The target is a putative RNA binding protein from Gammaproteobacteria, or possibly one domain of it, and the binder is a nanobody (VHH).

Target sequence: MPTLNNSQKRHLKALAHHRKPVVIIGAGGLTPAVMHEILLALDHHELVKIRINTEEREDREAMIVEICEAAEATLVQRIGHIATLFRRNLDSPRIELP

Starting nanobody: QVQLVESGGGVVQPGRSLRLSCAASGFTFRKSPMGWYRQAPGKQRELVASIFRRGKFISYADSVKGRFTISRDNSKNTMYLQMNSLKPEDTAVYYCARWTSDGPPELGGYDYWGQGTQVTVSS

Residues are numbered sequentially along each chain, not by an antibody scheme. All structures are predictions, and each outcome is computed from the modelled interface rather than measured.

The site on the target is mostly helical. It combines a nonpolar surface, including Leu30, Pro32, Met35, Leu39, Met63 and Ala70, with the acidic side chains of Asp59, Glu66, Glu69 and Glu72. The starting nanobody covers the nonpolar part with Phe52 and Phe57 of CDR2 and Trp99 of CDR3, while its Arg53, Arg54 and Lys56, all in CDR2, form salt bridges with the acidic part. Each candidate is made from, and compared with, the best design so far, called the parent sequence.

The first candidate combines Ser50Asp and Arg53Gln in CDR2 with Ser101Thr in CDR3, and ranks better. Asp50 rests against the target's Pro32, as serine did. Gln53 gives up arginine's salt bridges to the target's Glu66 and Glu69 but keeps the hydrogen bond from its own backbone to Glu66, and its amide adds hydrogen bonds to Glu69 and the Glu66 backbone. Thr101 stays on the target's Leu39 and also reaches Ala71. Elsewhere, binder Pro33 meets target Ala70, and binder Ser59 leaves target Thr31. The new hydrogen bonds are a plausible source of the gain, although no mutation can be credited alone. All three are carried forward.

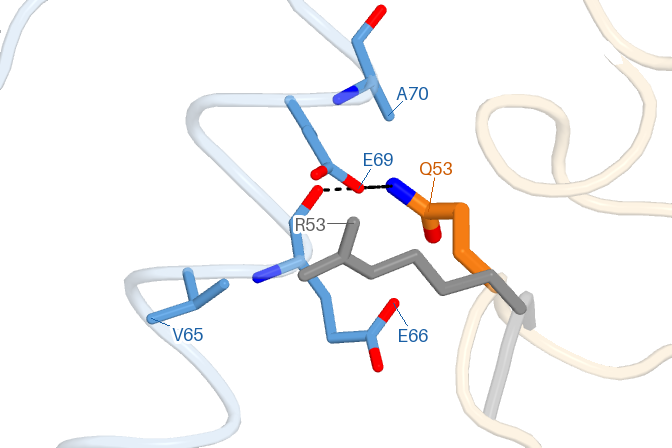
Arg53Gln, with the old side chain in gray, the new one in orange, and target residues Val65, Glu66, Glu69 and Ala70 in blue. Here and below, any dashes link polar atoms that lie close in one sampled model; a bond that most other predictions lack is treated as absent in the text.

Arg54Gly, in CDR2, leaves the ranking about the same. Arginine lies against the target's Glu66 and pairs with both Glu66 and Glu69, whereas glycine retains only the backbone hydrogen bond to Glu66. The binder's Lys56 also loses its packing against target Asp59 and Ala62. The arginine side chain appears to add little overall, perhaps because water competes for its charged partners. The parent sequence stays.

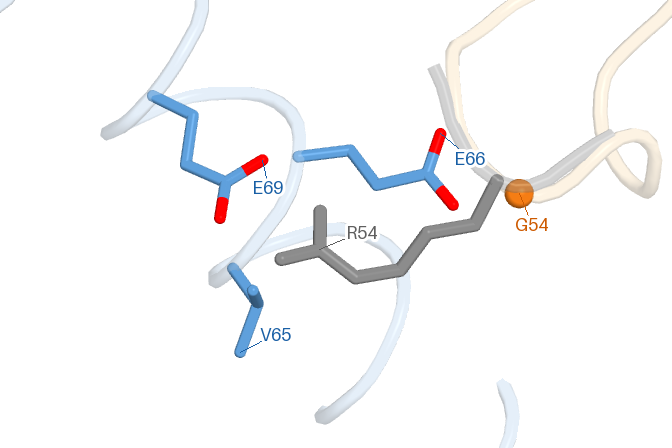
Arg54Gly beside the target's Val65, Glu66 and Glu69.

Asp102Arg, in CDR3, is expected to help. Neither residue holds a steady contact with the target here, so direct contacts do not explain the result. One possibility is that exchanging a negative charge for a positive one suits the acidic site at longer range. Arg102 joins the parent sequence.

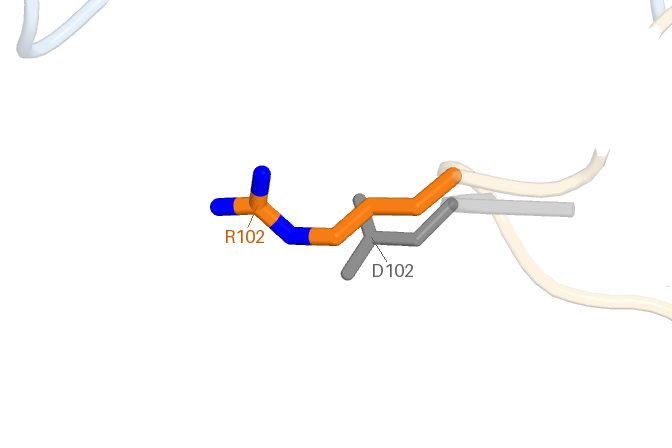
Asp102Arg, with no target residue near enough to be drawn.

The candidate carrying Lys56Ser in CDR2 ranks far worse. Lysine lies along the target's Asp59 and Ala62 and forms a salt bridge with Asp59, while the short serine only grazes Glu66. The salt bridge from binder Arg54 to target Glu66 also goes, and a new contact between binder Trp99 and target Pro32 does not compensate. Position 56 seems to need length and positive charge to engage Asp59, and lysine is retained.

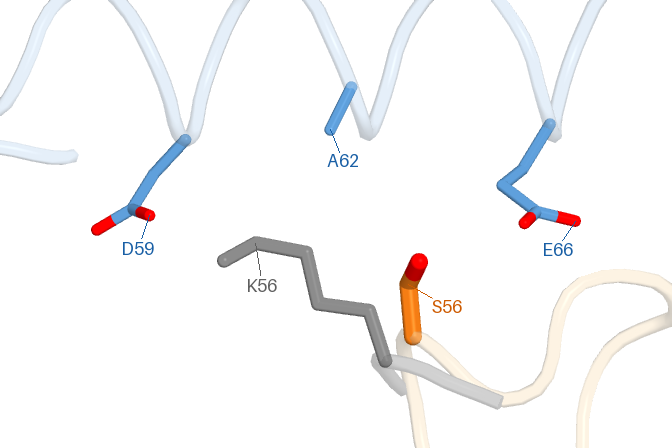
Lys56Ser with the target's Asp59, Ala62 and Glu66.

Arg54Thr is expected to make little difference. Threonine preserves the backbone hydrogen bond and packing with the target's Glu66, and replaces arginine's salt bridges with a hydroxyl hydrogen bond to that same glutamate. The binder's Phe52 no longer touches Glu66. Gains and losses apparently balance, and the mutation is not adopted.

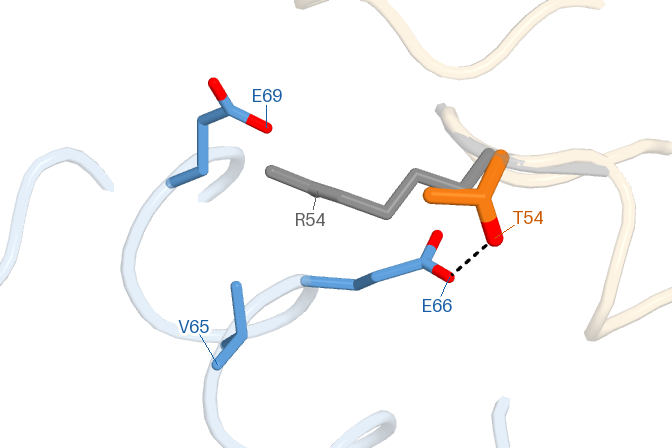
Arg54Thr near target residues Val65, Glu66 and Glu69.

Together, the CDR2 mutations Gln53Leu, Arg54Asn and Lys56Arg rank worse. Leu53 packs against the target's Glu66 and Glu69 and keeps its main-chain hydrogen bond, but has no amide to bond with the Glu66 backbone. Asn54 makes only glancing contact with Glu66, and the binder's Phe52 loses touch with it. Arg56 reproduces lysine's contacts, including the salt bridge to target Asp59. This points toward positions 53 and 54 without separating their effects, and none of the mutations is kept.

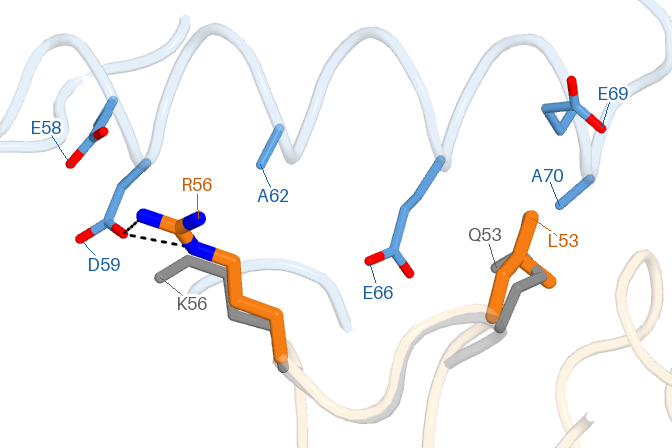
Gln53Leu and Lys56Arg with the target's Glu58, Asp59, Ala62, Glu66, Glu69 and Ala70.

Another CDR2 combination, Asp50Val, Arg54Tyr and Phe57His, ranks far worse. The complex cannot be modelled with confidence, so the new contacts are unknown. In the parent sequence, Asp50 touches the target's Pro32, Arg54 pairs with its glutamates, and Phe57 sits among its Leu30, Ala62, Met63 and Glu66. A smaller, more polar histidine could fit that largely nonpolar setting poorly, but any of the mutations may be responsible. The candidate is set aside.

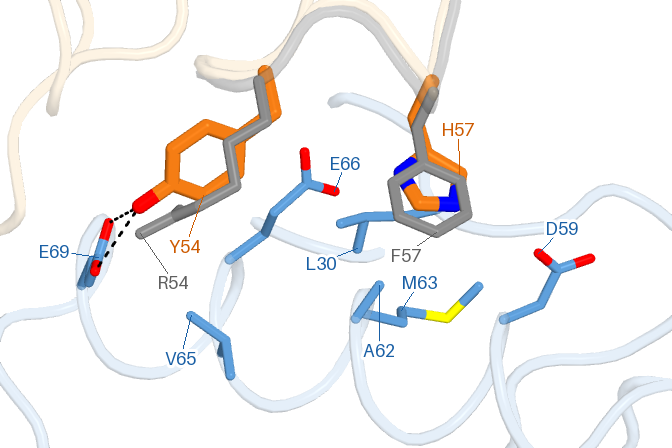
Phe57His and Arg54Tyr with the target's Leu30, Asp59, Ala62, Met63, Val65, Glu66 and Glu69.

Thr101Ser, which restores the starting residue in CDR3, ranks better. Serine keeps threonine's packing against the target's Leu39 and Ala71 and drops the contact with Glu72. The contacts give no clear reason for the gain, though an unbranched residue may sit more easily in the loop. The result also suggests that the first candidate owed its advantage to CDR2. Ser101 is carried forward.

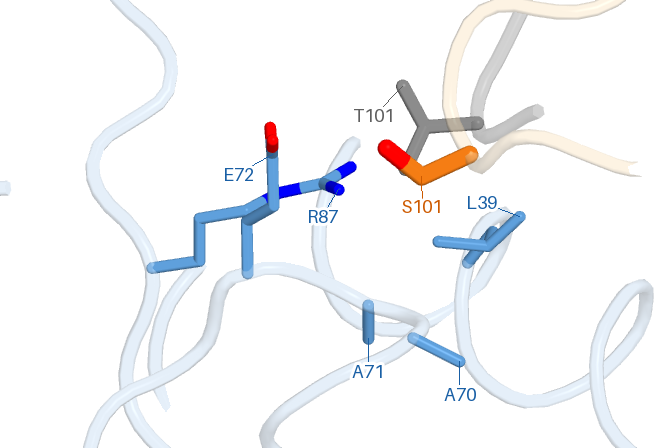
Thr101Ser among the target's Leu39, Ala70, Ala71, Glu72 and Arg87.

With Ser101Leu, the ranking is essentially unchanged. Leucine still lies on the target's Leu39 and touches Glu72 in place of Ala71. There seems to be room for a larger side chain but no net reward for the extra nonpolar surface, and serine stays.

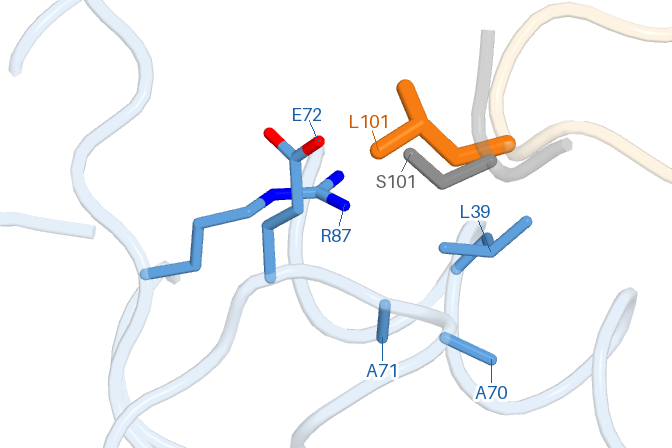
Ser101Leu with target residues Leu39, Ala70, Ala71, Glu72 and Arg87.

Arg54Pro is expected to hurt greatly. Arginine's interactions with the target's Glu66 and Glu69 vanish, proline finds no lasting contact, and the nanobody docks differently. Proline lacks a backbone NH and restricts the shape of a loop. Since glycine is tolerated here, the likely cause is a disturbed main chain and the loss of its hydrogen bond to Glu66. The parent sequence is unchanged.

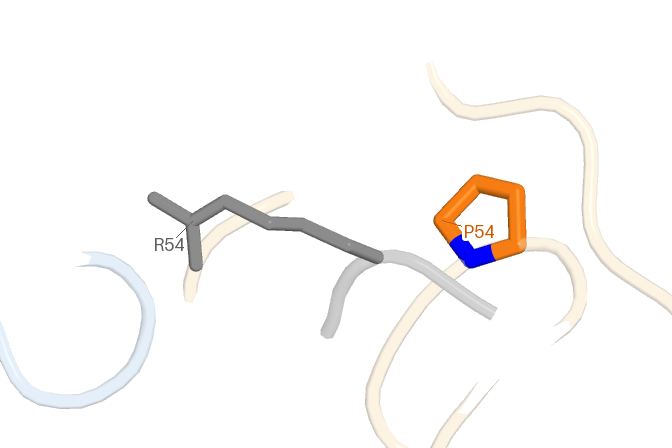
Arg54Pro, with the old binder laid onto the new pose and no target residue close enough to be drawn.

Arg54Ser ranks better. Serine gives up the salt bridges, keeps the backbone hydrogen bond to the target's Glu66, and also bonds to it through its hydroxyl. The binder's Phe52 leaves Glu66, while target Glu69 gains packing from binder Lys31 in CDR1 and a hydrogen bond from Gln53. Threonine also bonds to Glu66 without improving the rank, so the benefit may come from the way the smaller serine lets its neighbors settle around Glu69. Ser54 enters the parent sequence.

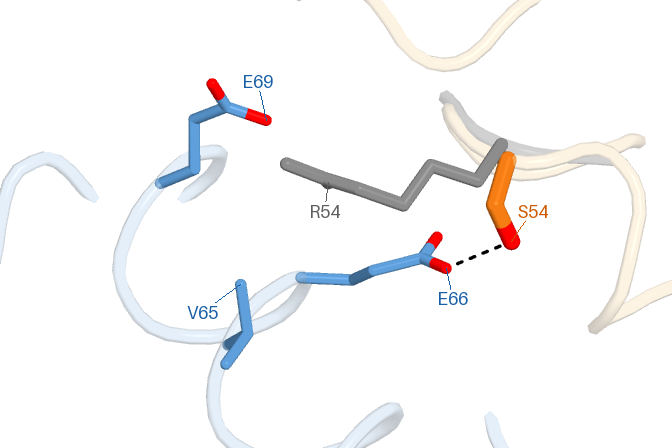
Arg54Ser alongside the target's Val65, Glu66 and Glu69.

A candidate joining Phe52Thr and Phe57Leu in CDR2 with Ser101Gly in CDR3 ranks far worse. In the parent sequence, Phe52 covers the target's Leu30, Thr31 and Met35, and Phe57 covers Leu30, Ala62, Met63 and Glu66. The mutated nanobody sits differently, with Thr52 on the target's Pro32 and Met35, and Leu57 on Leu30, Pro32 and Glu66. Gly101 merely brushes target Leu40, whereas serine packs against Leu39 and Ala71 and, in this parent, hydrogen-bonds to Glu72. Losing the broad aromatic faces is a reasonable explanation, but glycine's flexibility may contribute. All three mutations are discarded.

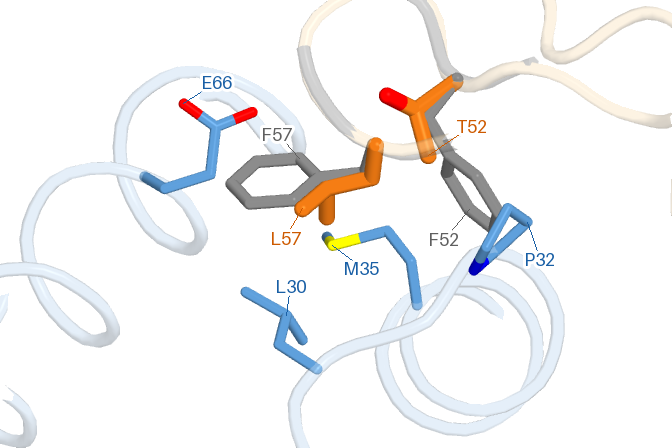
Phe57Leu and Phe52Thr with the target's Leu30, Pro32, Met35 and Glu66, the old binder laid onto the new pose.

Tyr110Ser, in CDR3, is expected to hurt substantially. Tyrosine only skims the target's Pro32 and serine has no stable contact, so the direct loss is small. The larger changes lie elsewhere. Binder Trp99 leaves target Leu39 and Ala70 for Pro32, and binder Ser101 leaves Leu39, packing against target Glu72 and making a backbone hydrogen bond to Arg87. The tyrosine probably supports the shape or placement of CDR3, and it is retained.

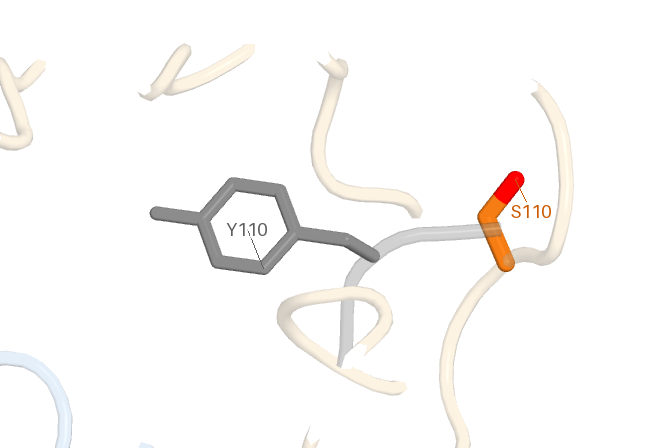
Tyr110Ser, with the old binder laid onto the new pose and no target residue within drawing range.

Gln53Lys, in CDR2, ranks far worse. Lysine keeps the main-chain hydrogen bond and packing with the target's Glu66 and forms a salt bridge with Glu69, but glutamine's side-chain hydrogen bonds to Glu69 and the Glu66 backbone are lost. In CDR1, Lys31 and Pro33 also come away from target Glu69 and Ala70. A complementary charge appears to be a poor substitute for a well-placed amide, and glutamine stays.

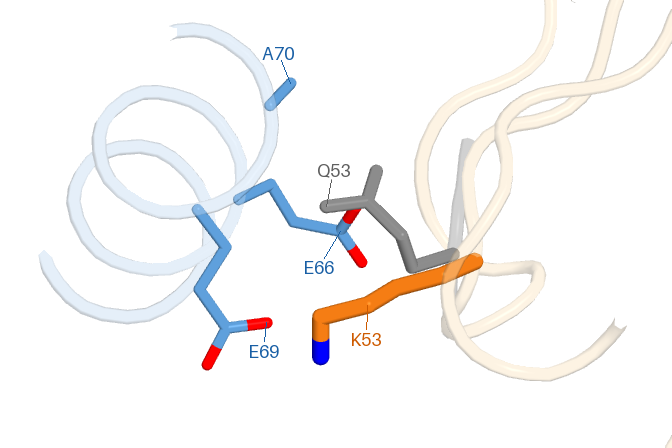
Gln53Lys with the target's Glu66, Glu69 and Ala70.

Arg102Lys, in CDR3, ranks about level with the parent sequence. Arginine by now forms a salt bridge with the target's Glu72, while lysine makes no persistent contact. That bridge therefore seems dispensable, consistent with a general benefit from having a positive residue in place of aspartate. Arginine is kept.

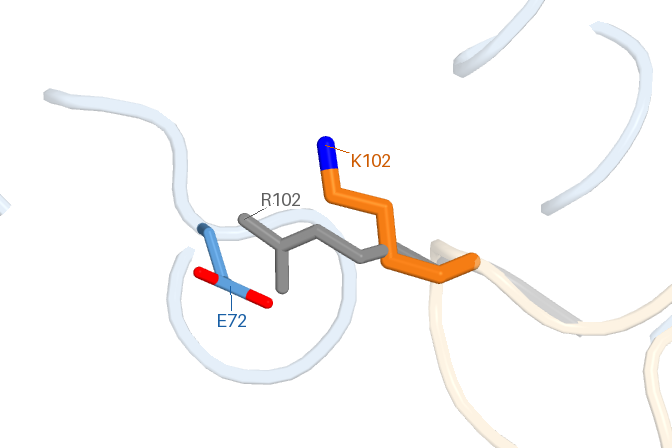
Arg102Lys and the target's Glu72.

Gln53Val is expected to hurt severely. Of glutamine's contacts with the target's Glu66 and Glu69, only the main-chain hydrogen bond to Glu66 survives, and binder Lys31 and Pro33 again lose Glu69 and Ala70. Short and nonpolar, valine cannot reproduce the amide's hydrogen bonds, which may also help hold CDR1 against the helix. The mutation is not adopted.

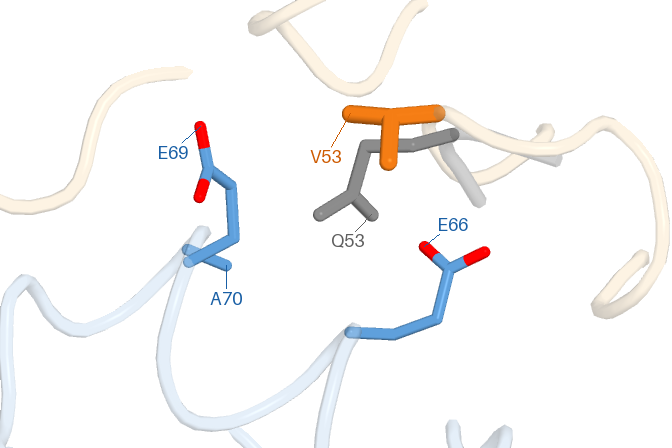
Gln53Val beside target residues Glu66, Glu69 and Ala70.

The best design overall is the candidate that introduces Arg54Ser. It differs from the start by Ser50Asp, Arg53Gln, Arg54Ser and Asp102Arg, ranks far better than the start, and has a confidently predicted interface.

Final nanobody: QVQLVESGGGVVQPGRSLRLSCAASGFTFRKSPMGWYRQAPGKQRELVADIFQSGKFISYADSVKGRFTISRDNSKNTMYLQMNSLKPEDTAVYYCARWTSRGPPELGGYDYWGQGTQVTVSS

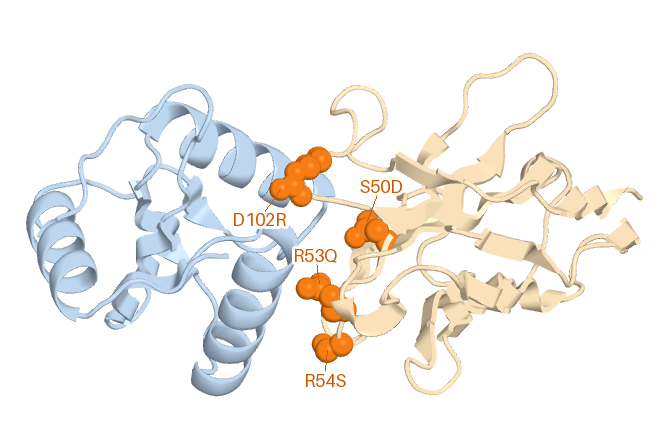
The whole final complex, with the target in pale blue, the binder in pale orange, and side chains that differ from the start as orange spheres.

Against this target, the predictions favor aromatic cover for the nonpolar surface and well-placed hydrogen bonds along the acidic helix. The binder's Phe52, Phe57 and Trp99 supply the cover, and Tyr110 appears to support CDR3 while making little contact itself. At position 53 the preferred residue is glutamine, whose amide reaches the target's Glu69 and the Glu66 backbone. Position 54 tolerates several residues that keep the backbone hydrogen bond to Glu66, with the small, polar serine ranking best. Position 56 calls for a long, positive side chain facing target Asp59. Arginine or lysine serves at 102, and serine or leucine at 101, while the value of Asp50 is never tested alone.

The predictions argue against proline at 54, lysine or valine at 53, and cutting Lys56 or Tyr110 down to serine. Replacing the CDR2 phenylalanines also looks unfavorable, though that evidence comes only from combined mutations. Although the site is acidic, positive charge is favored only in particular places, and opposite the target's Glu66 and Glu69 the best-ranked design uses neutral hydrogen-bonding side chains at 53 and 54.